Researcher: The target is a PRC-barrel domain-containing protein from Streptacidiphilus, possibly just one domain of it.

Target sequence: MSGTPSPPARWLFHYELEEFPGLGSLTTYTVQAEDGRLGTILRTVDAPGTGLLMVNTGPWIFGRLLAVPAGLITEVDRDAGTVRVAATKRHLRRAPDYRADTPEAFADYRTKTADYFGPLGVTQRLTP

Starting minibinder: SDPFDRFLEFLRSRLRAGGIPGNDPEGQRLFLASIREANRHGVDRAAREFLRRLAELLRRRAQ

A model of the two together, with the target as the first chain:
Amino acid sequence: MSGTPSPPARWLFHYELEEFPGLGSLTTYTVQAEDGRLGTILRTVDAPGTGLLMVNTGPWIFGRLLAVPAGLITEVDRDAGTVRVAATKRHLRRAPDYRADTPEAFADYRTKTADYFGPLGVTQRLTP
Amino acid sequence: SDPFDRFLEFLRSRLRAGGIPGNDPEGQRLFLASIREANRHGVDRAAREFLRRLAELLRRRAQ
Repeated sequence: MSGTPSPPARWLFHYELEEFPGLGSLTTYTVQAEDGRLGTILRTVDAPGTGLLMVNTGPWIFGRLLAVPAGLITEVDRDAGTVRVAATKRHLRRAPDYRADTPEAFADYRTKTADYFGPLGVTQRLTP
Repeated sequence: SDPFDRFLEFLRSRLRAGGIPGNDPEGQRLFLASIREANRHGVDRAAREFLRRLAELLRRRAQ
């Protein structure tokens, strides 16, 4: 039996990857935003209560890494090597910058990011 | 800092030093292959294989 759904405030940073060893298995997948290709996942953060995709935005080697909360994932297609997320590229680019130099910086990042994306996680969890 | 972040900077630094532009198709393929190798076998093995393949690429272009 599947467990009880996580509280709404935690849905932003969590995605259940059934039959996957973890978010790290999505490295090199292409991320598709609502308005097109965002970039390629170069690494992930898979800490307790916090999952992030670190996406290289741009078609080139020297692109910029953008942090995408795992709770925004709506679909994982293993055959195509793609991950779909529920946000536009602009929405994702305007999110708070990823910071994890200290536990305090990471906690601040998590709080600001939850405020920025707001009700998305709550709305998704309230729909049966 | 995160060993993978240092590995990423290492790849980019070496490609830049080798004169490989960001939109170079061979450079892009080597970059992504090195990321895949790091995920499978760790950053140390991936770095060694990357350097070997980069040297091969630069030698071919010098001919």

Modeller: Everything said here about structures and binding comes from computational prediction, not measurement.

Researcher: The first mutant combines L8->M in the binder's first helix with L32->A in its second. How does it fare?

Modeller: Predicted affinity is lower than for the starting design, so neither change is kept. Binder L8 only grazes target L42 and L65, and binder L32 grazes target T40 and L42. The mutant cannot be placed reliably on the target, so its contacts are unknown, and neither change can be singled out.

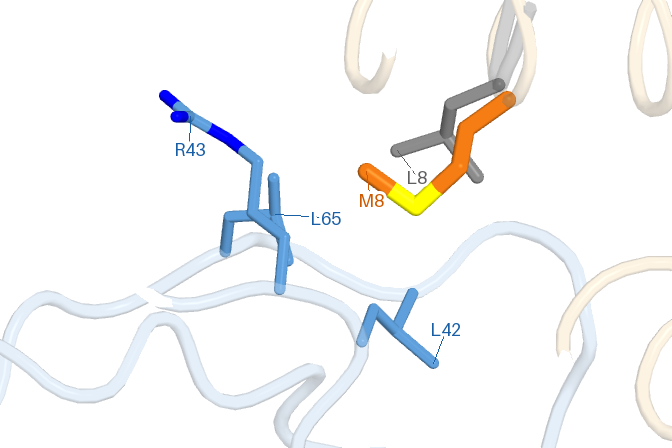
L8->M near target L42, R43 and L65, with the mutant overlaid on the earlier pose, the old side chain gray, the new one orange and target residues blue. The close-ups each come from a single predicted structure, whose polar contacts are dashed; a bond that most other predictions lack is treated as absent in the text.

Researcher: What about R36->L, in the second helix?

Modeller: Predicted affinity drops, and R36 stays. The arginine rests against target T28, while the leucine mutant has no trustworthy pose. A long side chain with a polar tip may suit that threonine better than a shorter, entirely nonpolar one.

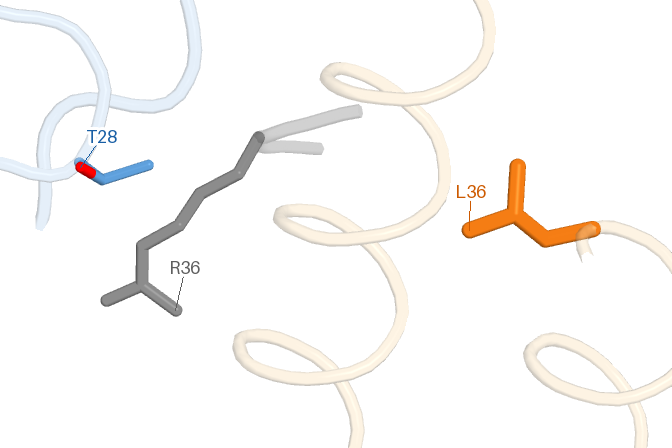
R36->L beside target T28, with the mutant overlaid on the earlier pose.

Researcher: And G22->Y, in the loop between those helices?

Modeller: Predicted affinity is about the same, so the starting design stays. Binder G22 makes a backbone-to-backbone hydrogen bond with target I61. The tyrosine instead lies against target P59 and has a backbone hydrogen bond to W60, and binder R12 engages more of that target loop. However, binder D5 loses its salt bridge to target R43, and binder Q28 lets go of P59 and I61. Gains and losses may simply cancel.

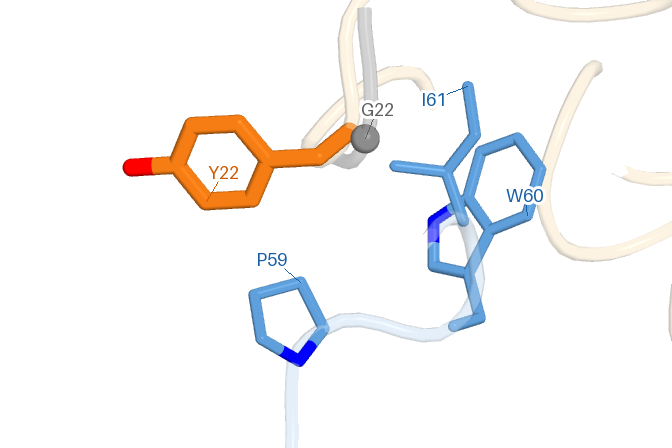
G22->Y with target P59, W60 and I61, the old binder overlaid on the new pose.

Researcher: What does Q28->E do in the second helix?

Modeller: It gives much higher predicted affinity, and this mutant becomes the best design so far. The glutamine hydrogen-bonds to the backbone of target P59 and touches I61. The glutamate packs against target W60 instead, and binder R12 gains packing on I61. The side chains are similar in size, but glutamate is charged and cannot donate a hydrogen bond. The benefit may come from a better seating of the target loop, since no new salt bridge appears.

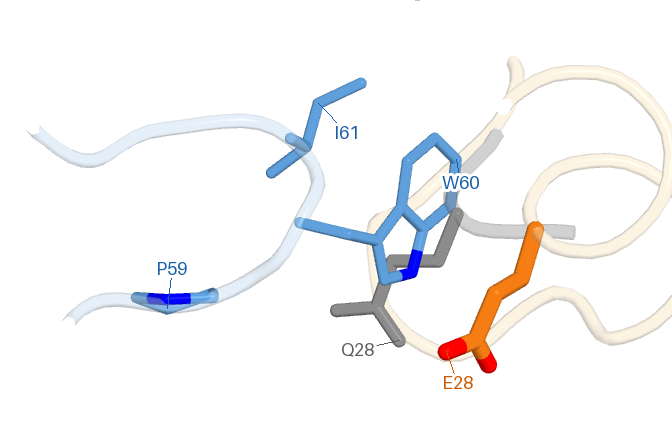
Q28->E alongside target P59, W60 and I61.

Researcher: With E28 in place, what happens with R12->Q in the first helix?

Modeller: Predicted affinity is far lower, and the change is dropped. Binder R12 hydrogen-bonds to target N56 and to the backbone from W60 through G63, while lying against I61 and F62. Glutamine retains only the bond to the I61 backbone, and binder F4 and L8 lose their packing on target L42. Arginine's reach and its fan of hydrogen-bond donors probably hold this loop in a way glutamine cannot.

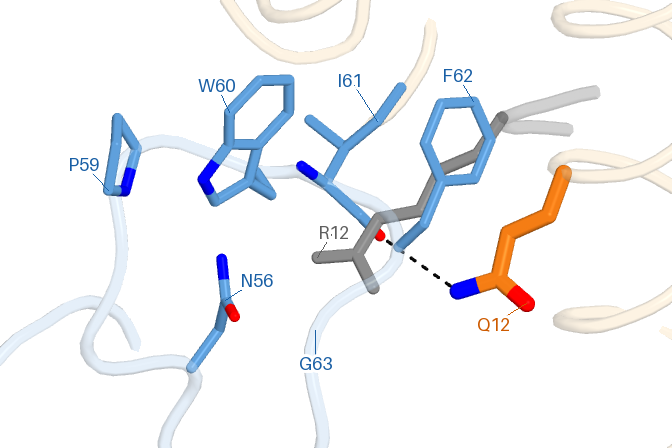
R12->Q with target N56 and the loop from P59 to G63.

Researcher: How about N23->D in the binder's loop?

Modeller: That mutant has lower predicted affinity and is set aside. Although N23 touches target W60 in the starting design, neither it nor the aspartate has a steady target contact here. Binder R12 loses its hydrogen bond to the target I61 backbone, so the effect could be indirect.

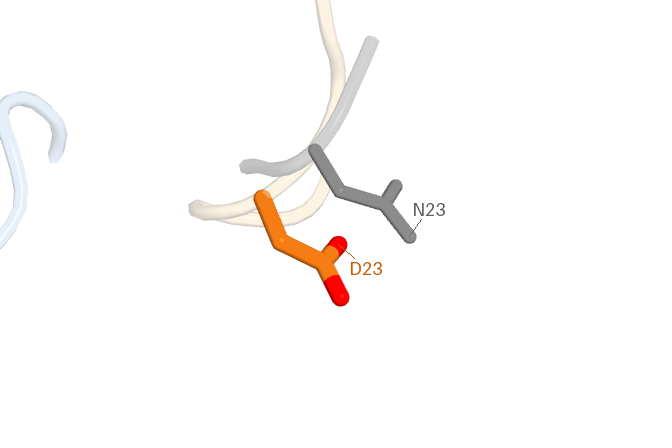
N23->D, with no target residue close enough to draw.

Researcher: Next come I20->V in the loop and R40->E in the second helix, together.

Modeller: Predicted affinity is higher, and both are carried forward in the best design so far. Binder residue 20 only brushes target W60 and I61 with either side chain, and residue 40 has no steady target contact before or after. Binder N39 does gain a hydrogen bond to the backbone of target G24. That may help, but the credit cannot be divided between the changes.

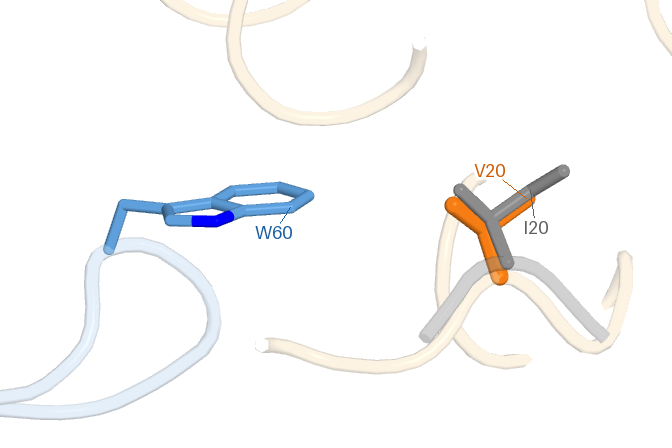
I20->V near target W60.

Researcher: How does R12->Q fare on this new background?

Modeller: Predicted affinity again falls sharply, so R12 stays. Glutamine bonds to the target I61 backbone and touches F62, but lacks arginine's bonds to N56 and the backbone of W60, F62 and G63. Binder F4 comes off target L42, L15 leaves W60, and R16 loses its bond to I61. New loop contacts from binder L15, G22 and F31 apparently do not compensate.

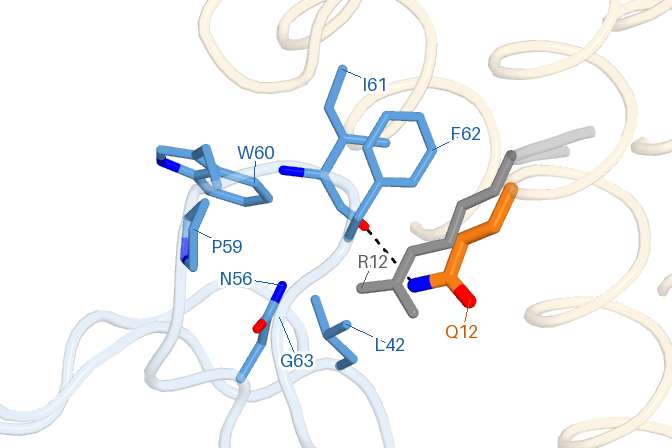
R12->Q with target L42, N56 and residues P59 to G63.

Researcher: And N23->D on the same background?

Modeller: Predicted affinity is lower, and the asparagine is retained. Neither side chain holds a steady contact with the target and nothing shifts elsewhere, so the contacts leave this result unexplained.

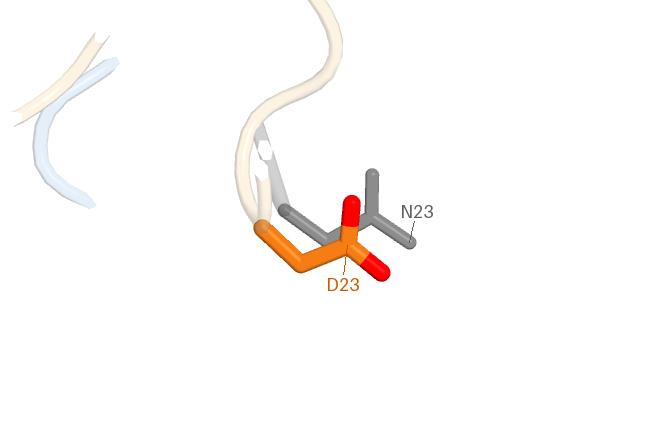
N23->D, with no target residue within drawing range.

Researcher: Suppose R12->F is paired with E28->A.

Modeller: The pair has much lower predicted affinity and is discarded. Binder R12 bonds to target N56 and the loop backbone, and E28 packs against W60, whereas the mutant has no dependable pose. Phenylalanine cannot make arginine's side-chain hydrogen bonds, and alanine has little reach. Either could matter, and this mutant does not separate them.

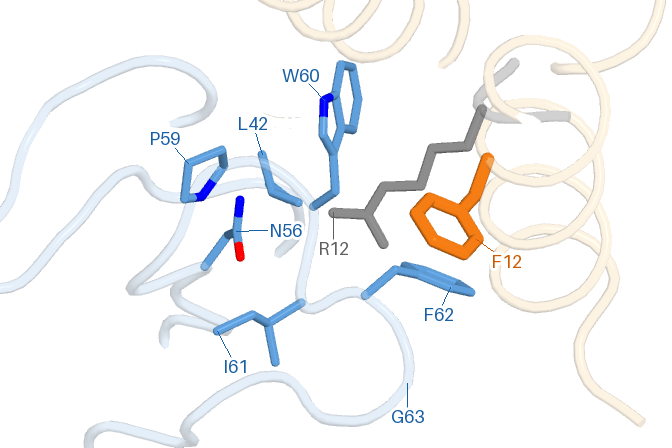
R12->F with target L42, N56 and the P59 to G63 loop.

Researcher: What about L58->A, in the third helix?

Modeller: Predicted affinity is essentially unchanged, and the change is not adopted. Neither leucine nor alanine makes steady contact with the target, which fits a position outside the interface.

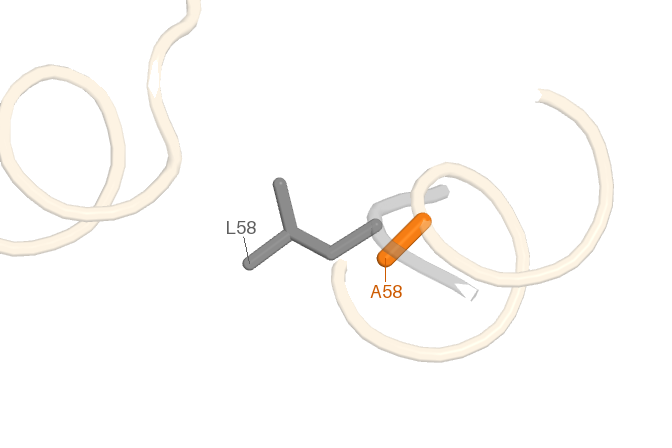
L58->A, with no target residue near enough to show.

Researcher: And F4->L, near the start of the first helix?

Modeller: Predicted affinity is far lower, so F4 stays. The phenylalanine lies against target L42 and R43, but leucine keeps only R43. Binder D5 gains packing on R43, and V20 on target W60, without making up the loss. Being hydrophobic seems insufficient here, and the broad ring may be needed to cover L42.

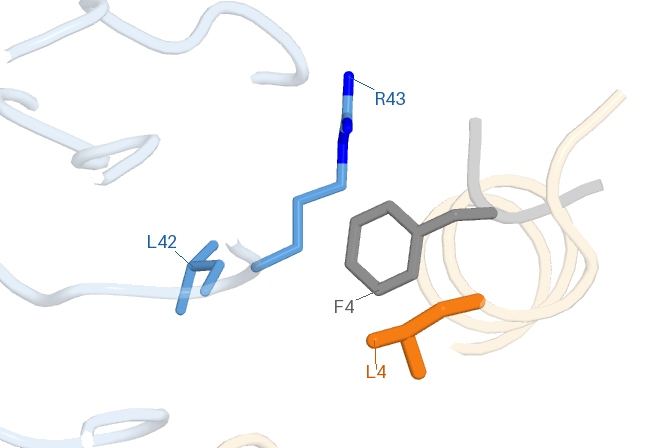
F4->L beside target L42 and R43.

Researcher: The next mutant has L15->F in the first helix and E28->T in the second.

Modeller: Its predicted affinity is lower, and neither change is kept. Binder L15 and E28 both pack against target W60. The phenylalanine meets I61 and F62 instead, and the threonine only skims I61. Binder G22 and F31 gain contacts with I61, but R12 loses its bonds to the W60 and F62 backbone, and R16 its bond to I61. Giving up the W60 packing and those bonds is a plausible cause, though the two changes cannot be judged apart.

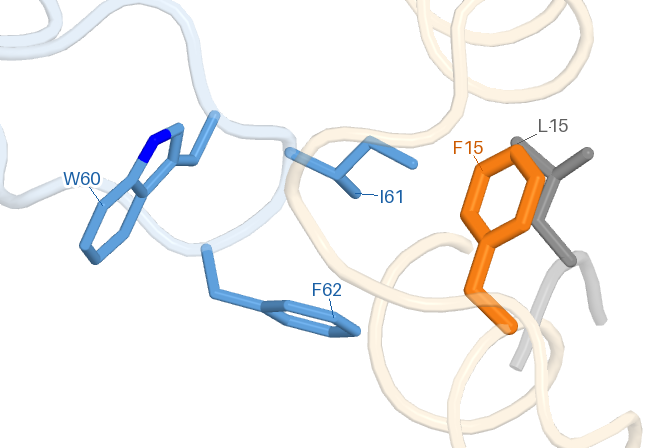
L15->F with target W60, I61 and F62.

Researcher: What does D5->M do in the first helix?

Modeller: Predicted affinity rises, making this the best design so far. Binder D5 forms a salt bridge with target R43 in the starting design, but by now hardly touches it. Methionine packs against target L65. The likely gain comes from trading an underused charge for a flexible, nonpolar side chain that reaches a hydrophobic neighbour.

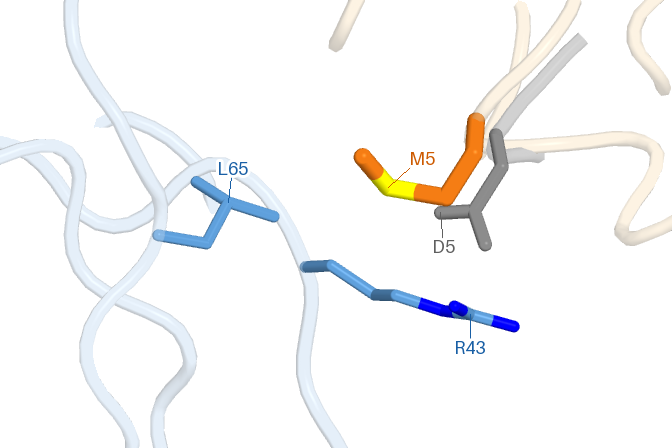
D5->M with target R43 and L65.

Researcher: With M5 present, what is the outcome of R12->Q?

Modeller: Once more predicted affinity is much lower, and arginine is kept. Glutamine only packs on target F62, without the hydrogen bonds to N56 and the backbone of W60 and G63. Binder L15 gains contact with I61, while N39 loses its bond to target G24. The improvements elsewhere do not appear to make R12 dispensable.

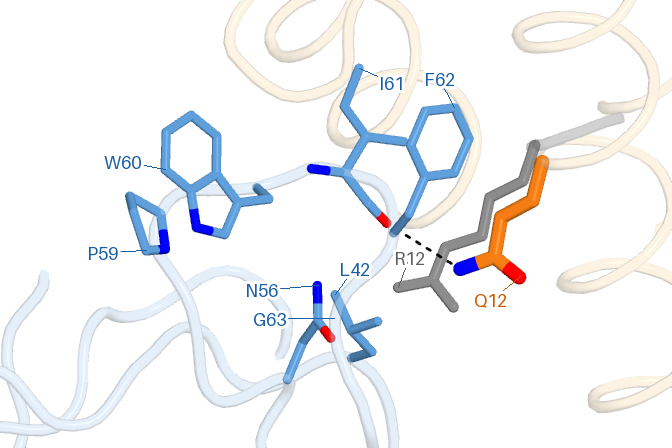
R12->Q shown with target L42, N56 and P59 through G63.

Researcher: How about N23->D together with G27->D, in the second helix?

Modeller: Predicted affinity goes down, so both are dropped. Binder residue 23 still has no steady target contact, and residue 27 only grazes target W60 as either glycine or aspartate. Binder R12 gains a bond to the I61 backbone, and N39 loses its bond to G24. Since N23->D is unfavorable alone in earlier designs, G27->D cannot be assigned the blame.

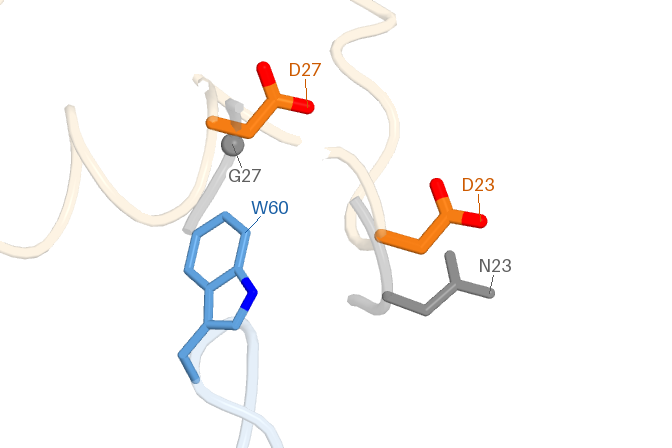
G27->D and N23->D, with target W60.

Researcher: What about G22->E in the loop?

Modeller: This lowers predicted affinity, and glycine stays. The backbone hydrogen bond to target W60 survives, the glutamate adds packing on I61 and F62, and binder R12 gains a bond to the I61 backbone. Those additions do not explain a loss. Tyrosine is tolerated here in the starting design, so the trouble may be a charge against nonpolar side chains rather than bulk.

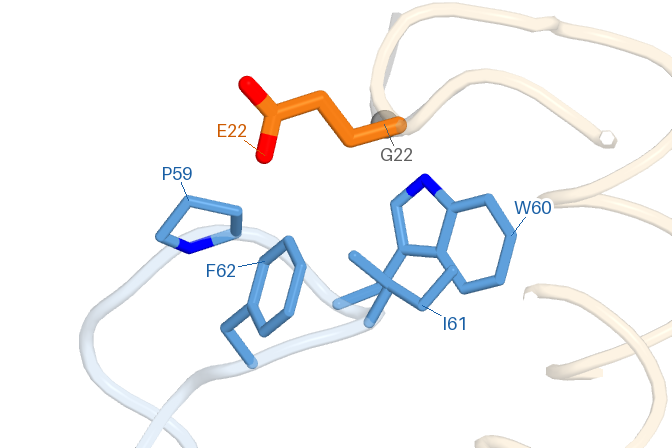
G22->E with target P59, W60, I61 and F62.

Researcher: And L15->Y on its own?

Modeller: Predicted affinity is far lower, so L15 remains. Tyrosine keeps leucine's packing on target W60 and adds I61, and binder R12 gains a bond to the I61 backbone. But binder R16 loses both its hydrogen bond and its packing with I61, and N39 loses its bond to G24. The R16 bond also disappears in the mutant containing F15, suggesting that an aromatic ring here displaces a useful neighbour.

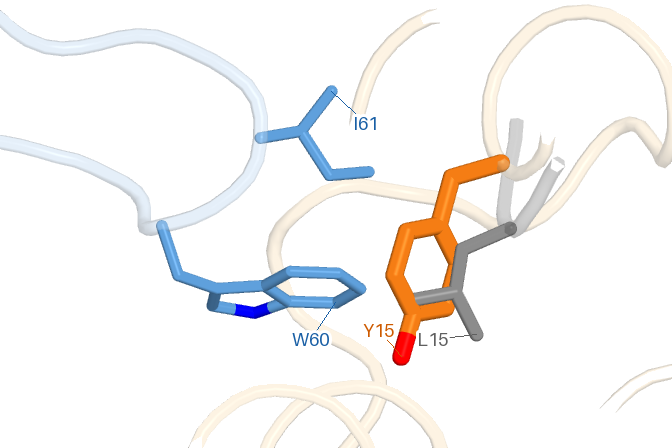
L15->Y beside target W60 and I61.

Researcher: What happens with F4->H?

Modeller: There is a large fall in predicted affinity, and the change is not kept. Like leucine, histidine touches target R43 but loses L42, while binder M5 gains packing on R43. A smaller, more polar ring seems no substitute for phenylalanine, and both replacements point to the L42 contact as important.

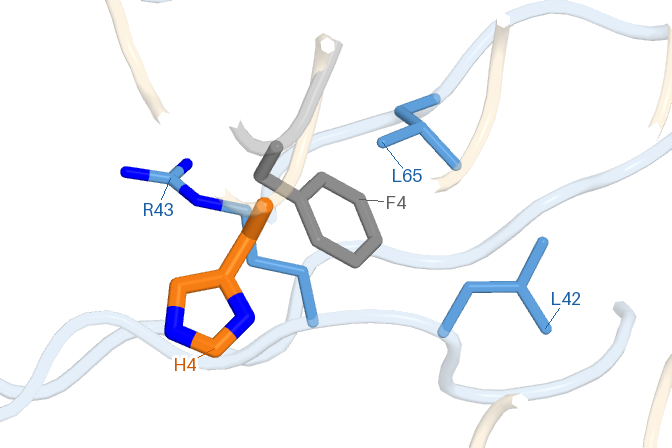
F4->H with target L42, R43 and L65.

Researcher: Which design comes out best overall?

Modeller: The one carrying D5->M, I20->V, Q28->E and R40->E. Its predicted affinity is much higher than the starting design's, and its interface is modelled with confidence.

Final sequence: SDPFMRFLEFLRSRLRAGGVPGNDPEGERLFLASIREANEHGVDRAAREFLRRLAELLRRRAQ

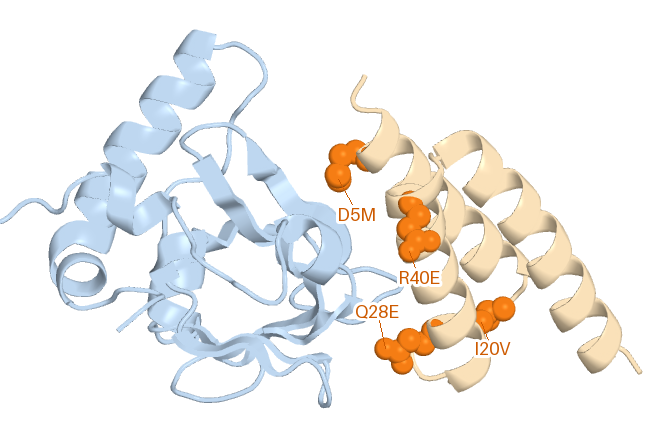
The whole final complex, with the target pale blue, the binder pale orange and the side chains that differ from the start as orange spheres.

Researcher: So what does this target want from a binder?

Modeller: The predictions favor gripping two neighbouring regions. At the target loop from W60 to G63, they favor arginine at binder position 12, bonding to the exposed backbone and to N56 while packing on I61 and F62. Glutamate at 28 and leucine at 15 sit against W60, supported by R16 on I61 and F62 and a backbone bond from G22.

On the target strands, they favor phenylalanine at binder position 4, covering L42 and R43, and methionine at 5, reaching L65. Binder F31 and I35 also pack on L42, D2 pairs with R43, and N39 bonds to the G24 backbone, though these positions are not varied. Arginine at 36, against target T28, is preferred over leucine, and V20 and E40 are supported only as a pair.

The predictions argue against glutamine at 12, leucine or histidine at 4, tyrosine at 15, glutamate at 22 and aspartate at 23. Extra contacts at a changed position are no guarantee of higher predicted affinity, especially when its neighbours lose their hold on the target loop.